# Fitting a minibinder to RNA pyrophosphohydrolase

Let's begin with a cysteine. It sits in a loop of our target, an RNA pyrophosphohydrolase from the Terrabacteria group, beside a largely hydrophobic helical surface. A 69-residue minibinder meets this site mainly through its N-terminal loop and first helix.

The target sequence: MAEYIMELRKVVGSRPIIAAGSVVIICDEEGRVLLQRRSENGYWGLPGGAMELEESFEDTARREVFEETGLTAGKLTLLGLHSGENTFYEYPNGHQVYNATAVFVTSDFTGNIQADGSEGLELNFFDLCDLPKNISPPDMPILAQFIQDVEGNS

The starting binder: SRFPPDMTKEEKYEVIRILARLYEKFPQPEKLEEYIKKATPEEFMEEFDLTEEQYQLYQEFEAYFEAHQ

Modelled complex:
Amino acid sequence: MAEYIMELRKVVGSRPIIAAGSVVIICDEEGRVLLQRRSENGYWGLPGGAMELEESFEDTARREVFEETGLTAGKLTLLGLHSGENTFYEYPNGHQVYNATAVFVTSDFTGNIQADGSEGLELNFFDLCDLPKNISPPDMPILAQFIQDVEGNS
Amino acid sequence: SRFPPDMTKEEKYEVIRILARLYEKFPQPEKLEEYIKKATPEEFMEEFDLTEEQYQLYQEFEAYFEAHQ
Repeated sequence: MAEYIMELRKVVGSRPIIAAGSVVIICDEEGRVLLQRRSENGYWGLPGGAMELEESFEDTARREVFEETGLTAGKLTLLGLHSGENTFYEYPNGHQVYNATAVFVTSDFTGNIQADGSEGLELNFFDLCDLPKNISPPDMPILAQFIQDVEGNS
Repeated sequence: SRFPPDMTKEEKYEVIRILARLYEKFPQPEKLEEYIKKATPEEFMEEFDLTEEQYQLYQEFEAYFEAHQ
């Protein structure tokens, strides 16, 4: 949970909130996408996270990519926004959230992959035709939209 | 590979799109699993707007994945 959201929860408790955030589809030269496996549940997901105060969506994207993957993202292209009832999630502690997420795509990155020891077990690039089955449910629609855009006009 | 080896690229992308429809309607994995256990094929196809061809493709994926875990 992000620092801002953790502080907000002290005031609002478990009631539903809207959390702004960013995720990034990082593509390599072979058209594979970078996913991170979470240590808590073994699910693979896109790098990203909740917006902090004073951040743009791009600031959030770059910070989370660096924190979670060690990569420095260059040019970010906005793919779309994901919001609405399908973004609902209830954490085990009862906290409820609806995510409003900006989705970026980039093939412009530098650095070497280094997993964040506090959140992720591993990072890998996956061919879109060889994705792991245990993908975080909020990220499946995002990946499907990306595949649509790669295959044709959208 | 998690996909049947004879599945075409286009078929694999279709499976990914089908999975996206499942998770869009049931974002909590436990609730999706409960629904799948109870649904008839006809209810499943109606719920996720699947053709019979899409449903058969999804079933091929699931059977292969279960057999090769």

Every structure and binding outcome here is a prediction, with no experimental measurement behind it. Each step makes substitutions in the parent sequence, the best binder so far, and is judged against it.

## 1. K12->R

We start in helix 1, where binder K12 rests against target C129. For the complex, the K12->R variant is predicted to enhance affinity. Arginine keeps that contact, hydrogen-bonds to the C129 backbone and forms a salt bridge with target D130, while binder I16 reaches target M140. The broad guanidinium group plausibly suits this acidic stretch of loop. We carry R12 forward.

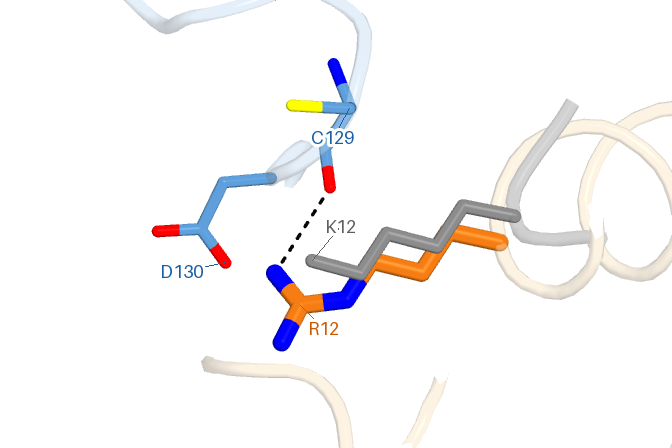
K12->R beside target C129 and D130, with the old side chain gray, the new one orange and target residues blue. Only one of the repeated predictions is pictured each time, with dashes for its possible hydrogen bonds; only those that persist from model to model count as bonds in the text.

## 2. L19->F and F65->I

Binder L19, in helix 1, touches target M140; binder F65, in helix 4, touches target K133. Taken together, these substitutions appear binding-neutral in the model. F19 only grazes M140, while I65 still meets K133. The larger side chain at 19 seems to buy no extra packing, and the parent sequence stands.

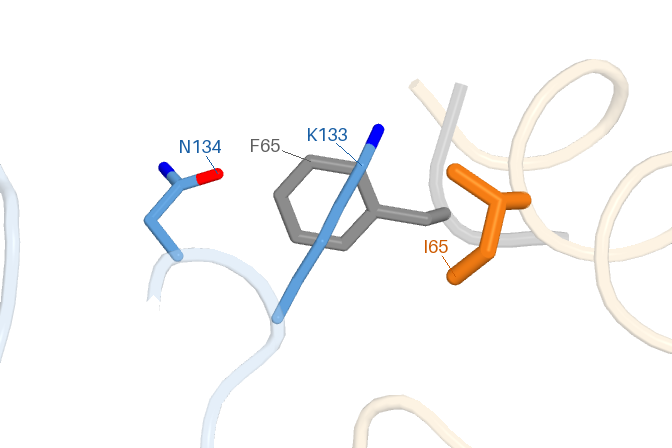
F65->I beside target K133 and N134.

## 3. R12->K and F65->W

Binder R12 engages target C129 and D130, and binder F65 lies against target K133. Looking at this pair, the predicted verdict is neutral. Lysine loses the hydrogen bond and salt bridge, W65 retains K133, and binder K9 gains contact with C129. Given step 1, something may offset the loss of arginine, but we cannot separate the effects. Neither substitution is kept.

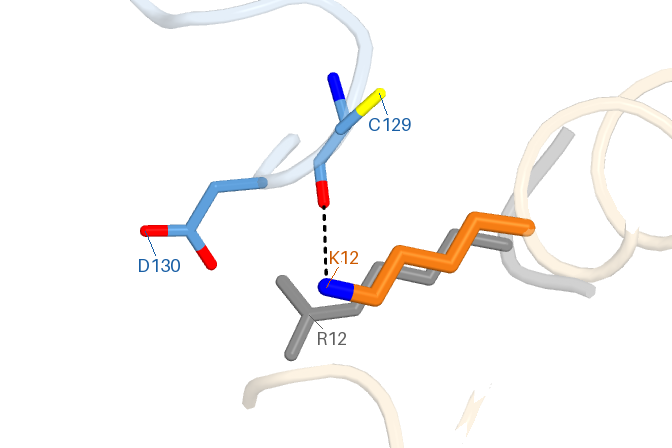
R12->K beside target C129 and D130.

## 4. A20->T and P27->T

Binder A20, in helix 1, brushes target M140, P141 and A144; P27, in the following binder loop, brushes target N86, F88 and P137. This variant is predicted to reduce affinity sharply. The binder cannot be placed reliably, so we have no new contacts to read. Branched threonine might crowd position 20, or losing proline might loosen the loop.

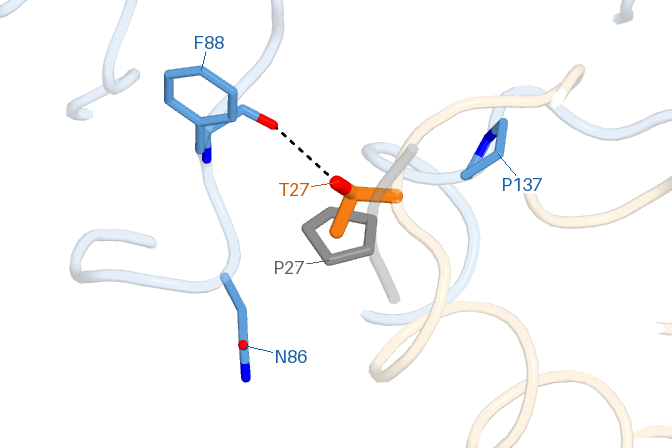
P27->T beside target N86, F88 and P137.

## 5. F3->L and E24->D

Binder F3, in the N-terminal loop, covers target C129 and D130. Binder E24, in helix 1, touches target P141 and makes a backbone hydrogen bond to N86. Taken together, the substitutions are predicted to disfavor binding. No dependable bound arrangement emerges. Both side chains shrink and may lose reach, but either could be responsible.

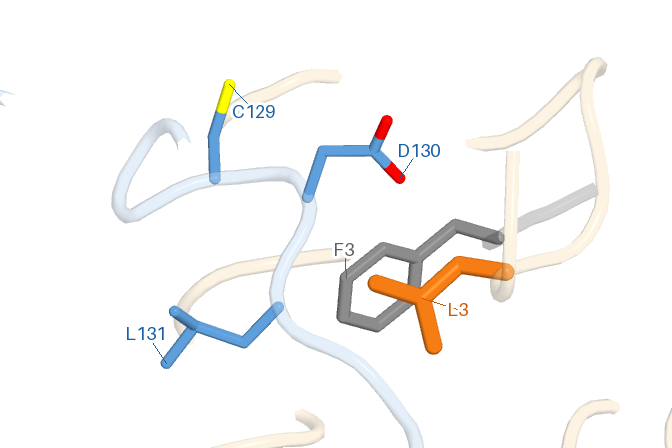
F3->L beside target C129, D130 and L131.

## 6. A20->R

We return to binder A20 and its light contact with target M140, P141 and A144. Looking at A20->R, the computed verdict is strongly unfavorable. The binder's placement is again uncertain. Probably this position lies too close to the target helix to accommodate a long, charged side chain.

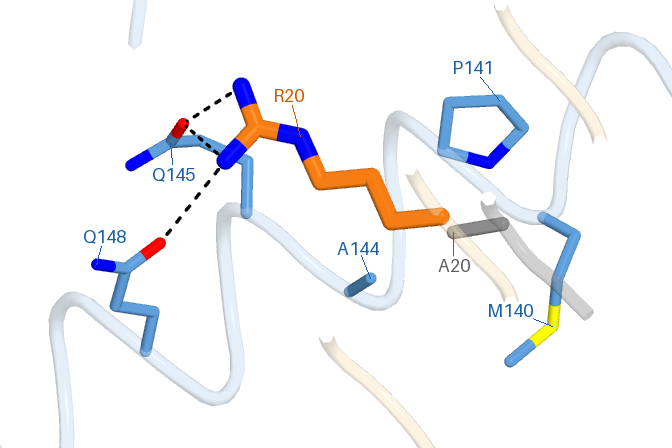
A20->R beside target M140, P141, A144, Q145 and Q148.

## 7. F65->I

Now binder F65, which leans on target K133, changes alone. In the modelled complex, F65->I is an affinity-neutral change. Isoleucine keeps the contact, and binder K9 picks up target C129. Packing against the lysine apparently needs no aromatic ring. The parent sequence stays.

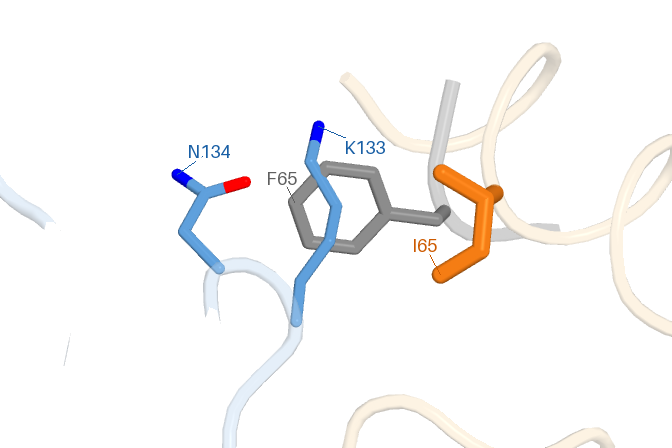
F65->I beside target K133 and N134.

## 8. S1->Q and Q28->M

Both are binder loop residues: S1 skims target D130 through K133, and Q28 skims target F88, Y89 and E90. Taken as a pair, the substitutions appear neutral for predicted binding. Q1 finds no lasting partner, while M28 settles against Y89 and E90. These peripheral changes may be minor or may cancel; neither is kept.

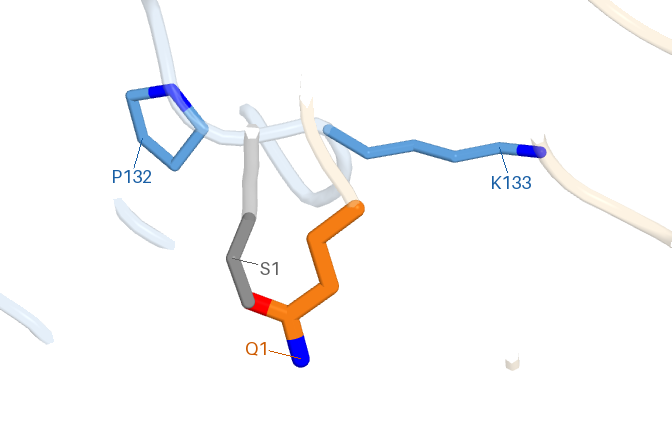
S1->Q beside target P132 and K133.

## 9. R2->M

In the parent sequence, binder loop residue R2 has no stable hold on the target. Looking at R2->M, the predicted verdict is strongly favorable. Methionine nestles against target L131 and K133, and its backbone hydrogen-bonds to that of L131. Binder H68 adds a backbone hydrogen bond to K133 and binder K9 meets target C129, although binder I16 loses target M140. A flexible, nonpolar chain likely settles where arginine's charge was unwelcome, beside a leucine and a lysine. We keep M2.

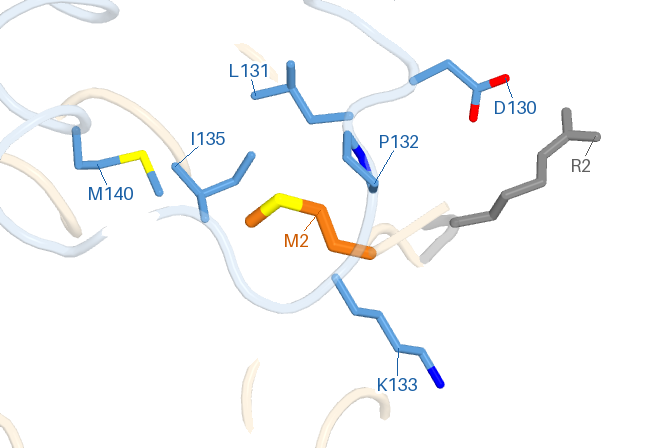
R2->M beside target D130 through K133, I135 and M140.

## 10. A20->G and F65->Y

Binder A20 now presses on target M140 and P141, and binder F65 on target K133. For the complex, this variant is computed to enhance affinity. G20 makes only faint contact, while binder I16 gains target L128, M140 and L143. Y65 retains K133 and hydrogen-bonds to target N134, including its backbone. Glycine may let helix 1 sit closer, and tyrosine's hydroxyl may anchor helix 4, but neither is tested alone. Both go forward.

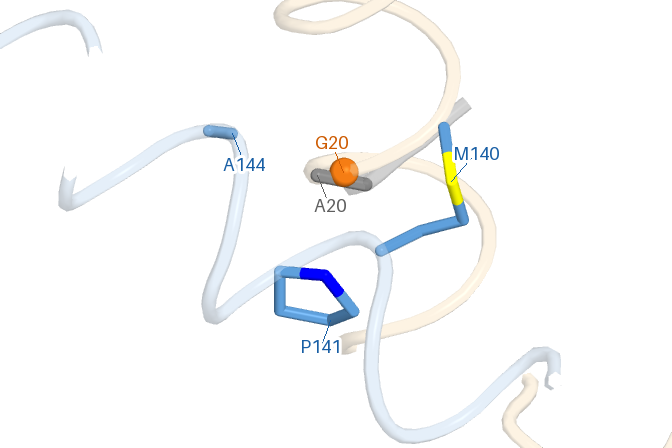
A20->G beside target M140, P141 and A144.

## 11. Y23->I

Binder Y23, in helix 1, spans target P137, M140 and P141. Taken on its own, Y23->I appears to disfavor binding in the model. Isoleucine touches the same residues, but binder I16 loses M140 and binder P29 loses P137. Aromatic rings stack well on prolines, so tyrosine may seat this region better than a shorter, branched side chain.

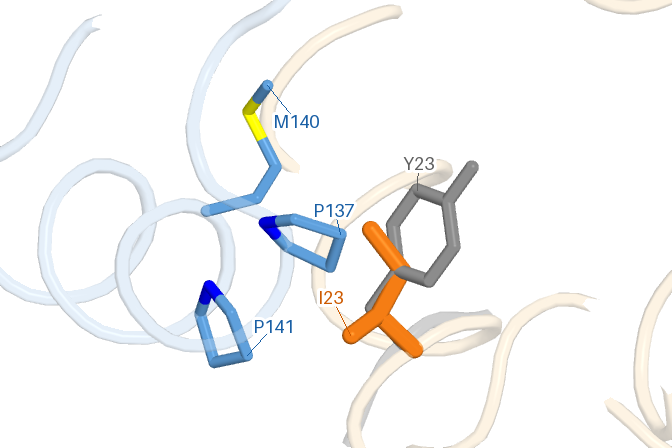
Y23->I beside target P137, M140 and P141.

## 12. M2->Y and Y65->D

Binder M2 holds target L131 and K133; binder Y65 holds target K133 and N134. Looking at both substitutions, the predicted verdict is unfavorable. Y2 preserves the backbone bond and touches target L131, P132 and I135, whereas D65 has no persistent contact. Target D130 loses binder S1 and F3 but regains its salt bridge with binder R12. Losing the Y65 interactions is a plausible cause, though position 2 may contribute.

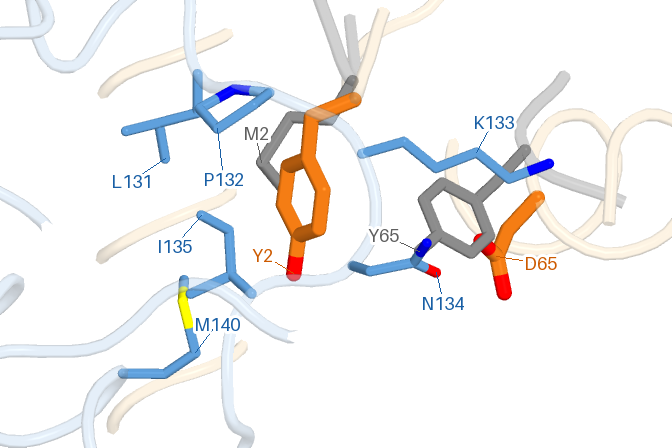
M2->Y and Y65->D beside target L131 through I135 and M140.

## 13. F3->Y

Binder F3 lies over target C129 and D130. In the complex, F3->Y is expected to be affinity-neutral. Tyrosine extends the packing to target L128 and L131 and hydrogen-bonds to the L128 backbone. Perhaps that only repays the cost of stripping water from the hydroxyl. We retain F3.

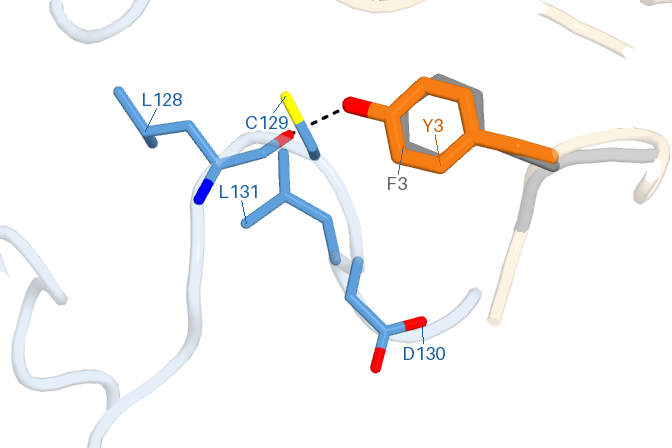
F3->Y beside target L128, C129, D130 and L131.

## 14. M2->A

Binder M2 touches target L131 and K133 and pairs with the L131 backbone. Taken on its own, M2->A is predicted to disfavor binding. Alanine keeps the backbone bond and the K133 contact but no longer packs against L131. This suggests that the side chain's hydrophobic reach matters in its own right.

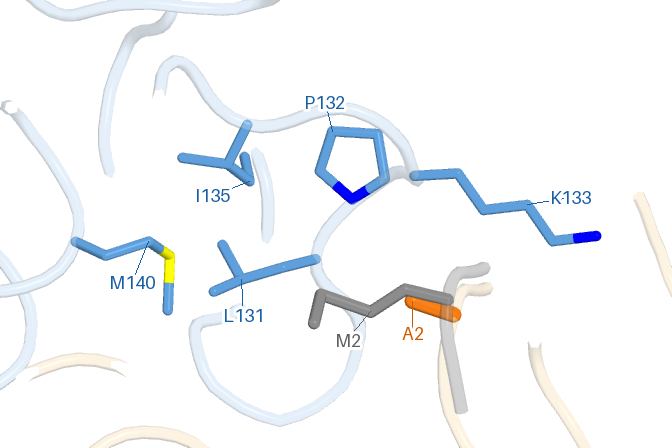
M2->A beside target L131, P132, K133, I135 and M140.

## 15. L19->W

Binder L19 sits against target M140. Looking at L19->W, the computed verdict is strongly unfavorable. Tryptophan touches both M140 and target K133, but binder I16 loses target L128 and L143, and binder Y65 loses its bond to the target N134 backbone. Phenylalanine was tolerated in step 2; the still larger indole probably wedges the surfaces apart.

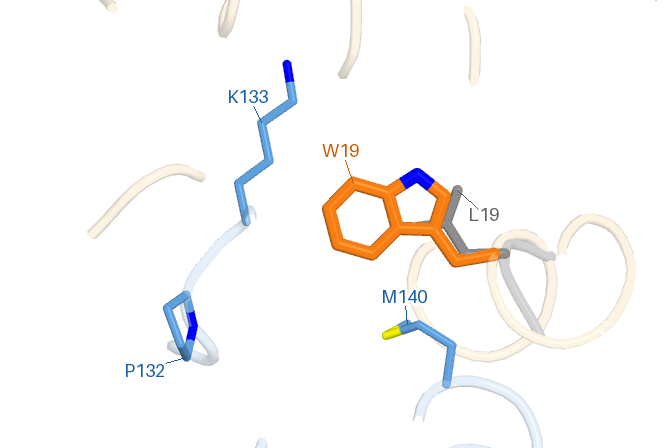
L19->W beside target P132, K133 and M140.

## 16. R12->S

Binder R12 now touches target C129 and bonds to its backbone, without the D130 salt bridge. For this complex, R12->S is a predicted affinity-neutral change. Serine keeps the contact but loses the bond; binder F3 trades target D130 for L131, and binder I16 loses target M140. Arginine's early advantage may have depended on that salt bridge. R12 stays in the parent sequence.

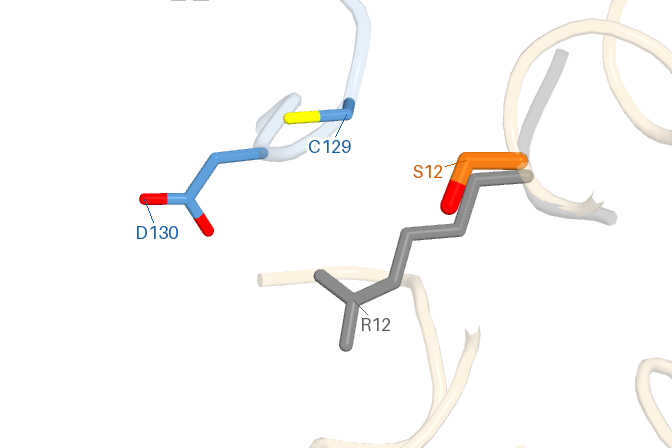
R12->S beside target C129 and D130.

## 17. S1->H and R12->Y

Binder S1 hydrogen-bonds to target D130, and binder R12 to the target C129 backbone. Taken together, these substitutions are predicted to disfavor binding greatly. H1 scarcely reaches D130, while Y12 touches C129 and bonds to the target L131 backbone. Binder M2 loses both its packing and its backbone bond with L131, bonding to D130 instead, and binder F3 loses D130. Tyrosine may displace M2, though histidine could also disturb the loop.

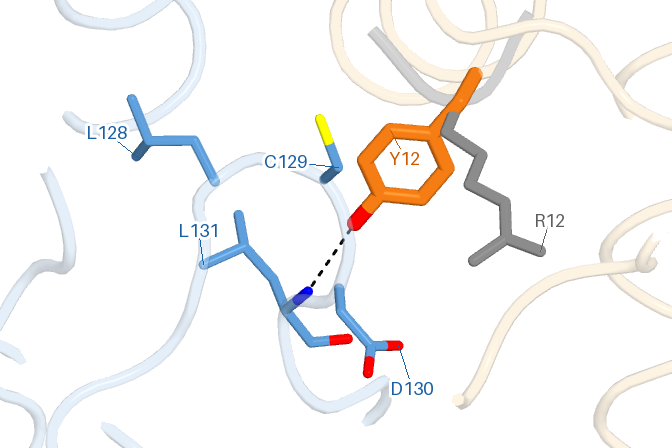
R12->Y beside target L128, C129, D130 and L131.

## What this target wants

The best design carries K12->R, R2->M, A20->G and F65->Y. It is predicted to bind far better than the starting binder, with a confidently modelled interface.

Its sequence: SMFPPDMTKEERYEVIRILGRLYEKFPQPEKLEEYIKKATPEEFMEEFDLTEEQYQLYQEFEAYYEAHQ

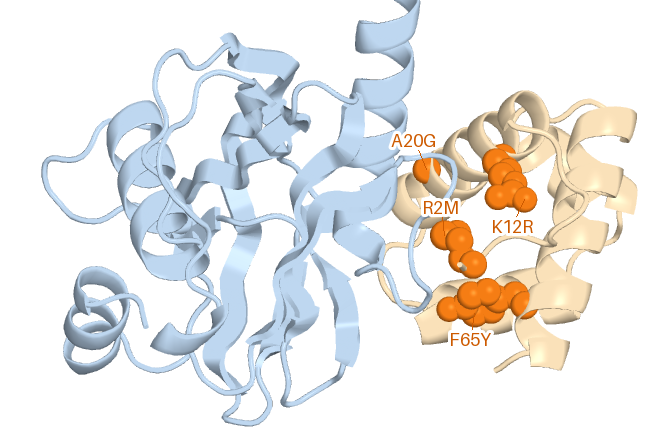
The final complex, with the target pale blue, the binder pale orange and side chains that differ from the start as orange spheres.

Along the target loop, the predictions favor a nonpolar side chain at binder position 2, long enough to pack against target L131 while the backbones pair. Phenylalanine and tyrosine serve about equally at position 3. Arginine at 12 helps early, but serine does about as well in the later design. At 65, isoleucine can replace phenylalanine against target K133, while tyrosine adds bonds to N134 and is favored in combination with glycine at 20.

Along the target's helical surface, the predictions favor close hydrophobic packing from binder helix 1: a moderate side chain at 19, a tiny one at 20 and tyrosine at 23. Binder Y13 and I16 also line the interface, and binder R17 forms a salt bridge with target E151, though none of these is varied.

The predictions argue against arginine at 2 or 20, alanine at 2, tryptophan at 19 and isoleucine at 23. Threonine at 20, aspartate at 65 and tyrosine at 12 are suspect too, but only from paired substitutions. Above all, they favor keeping binder M2 against target L131 and avoiding bulk that could lift helix 1 off the target.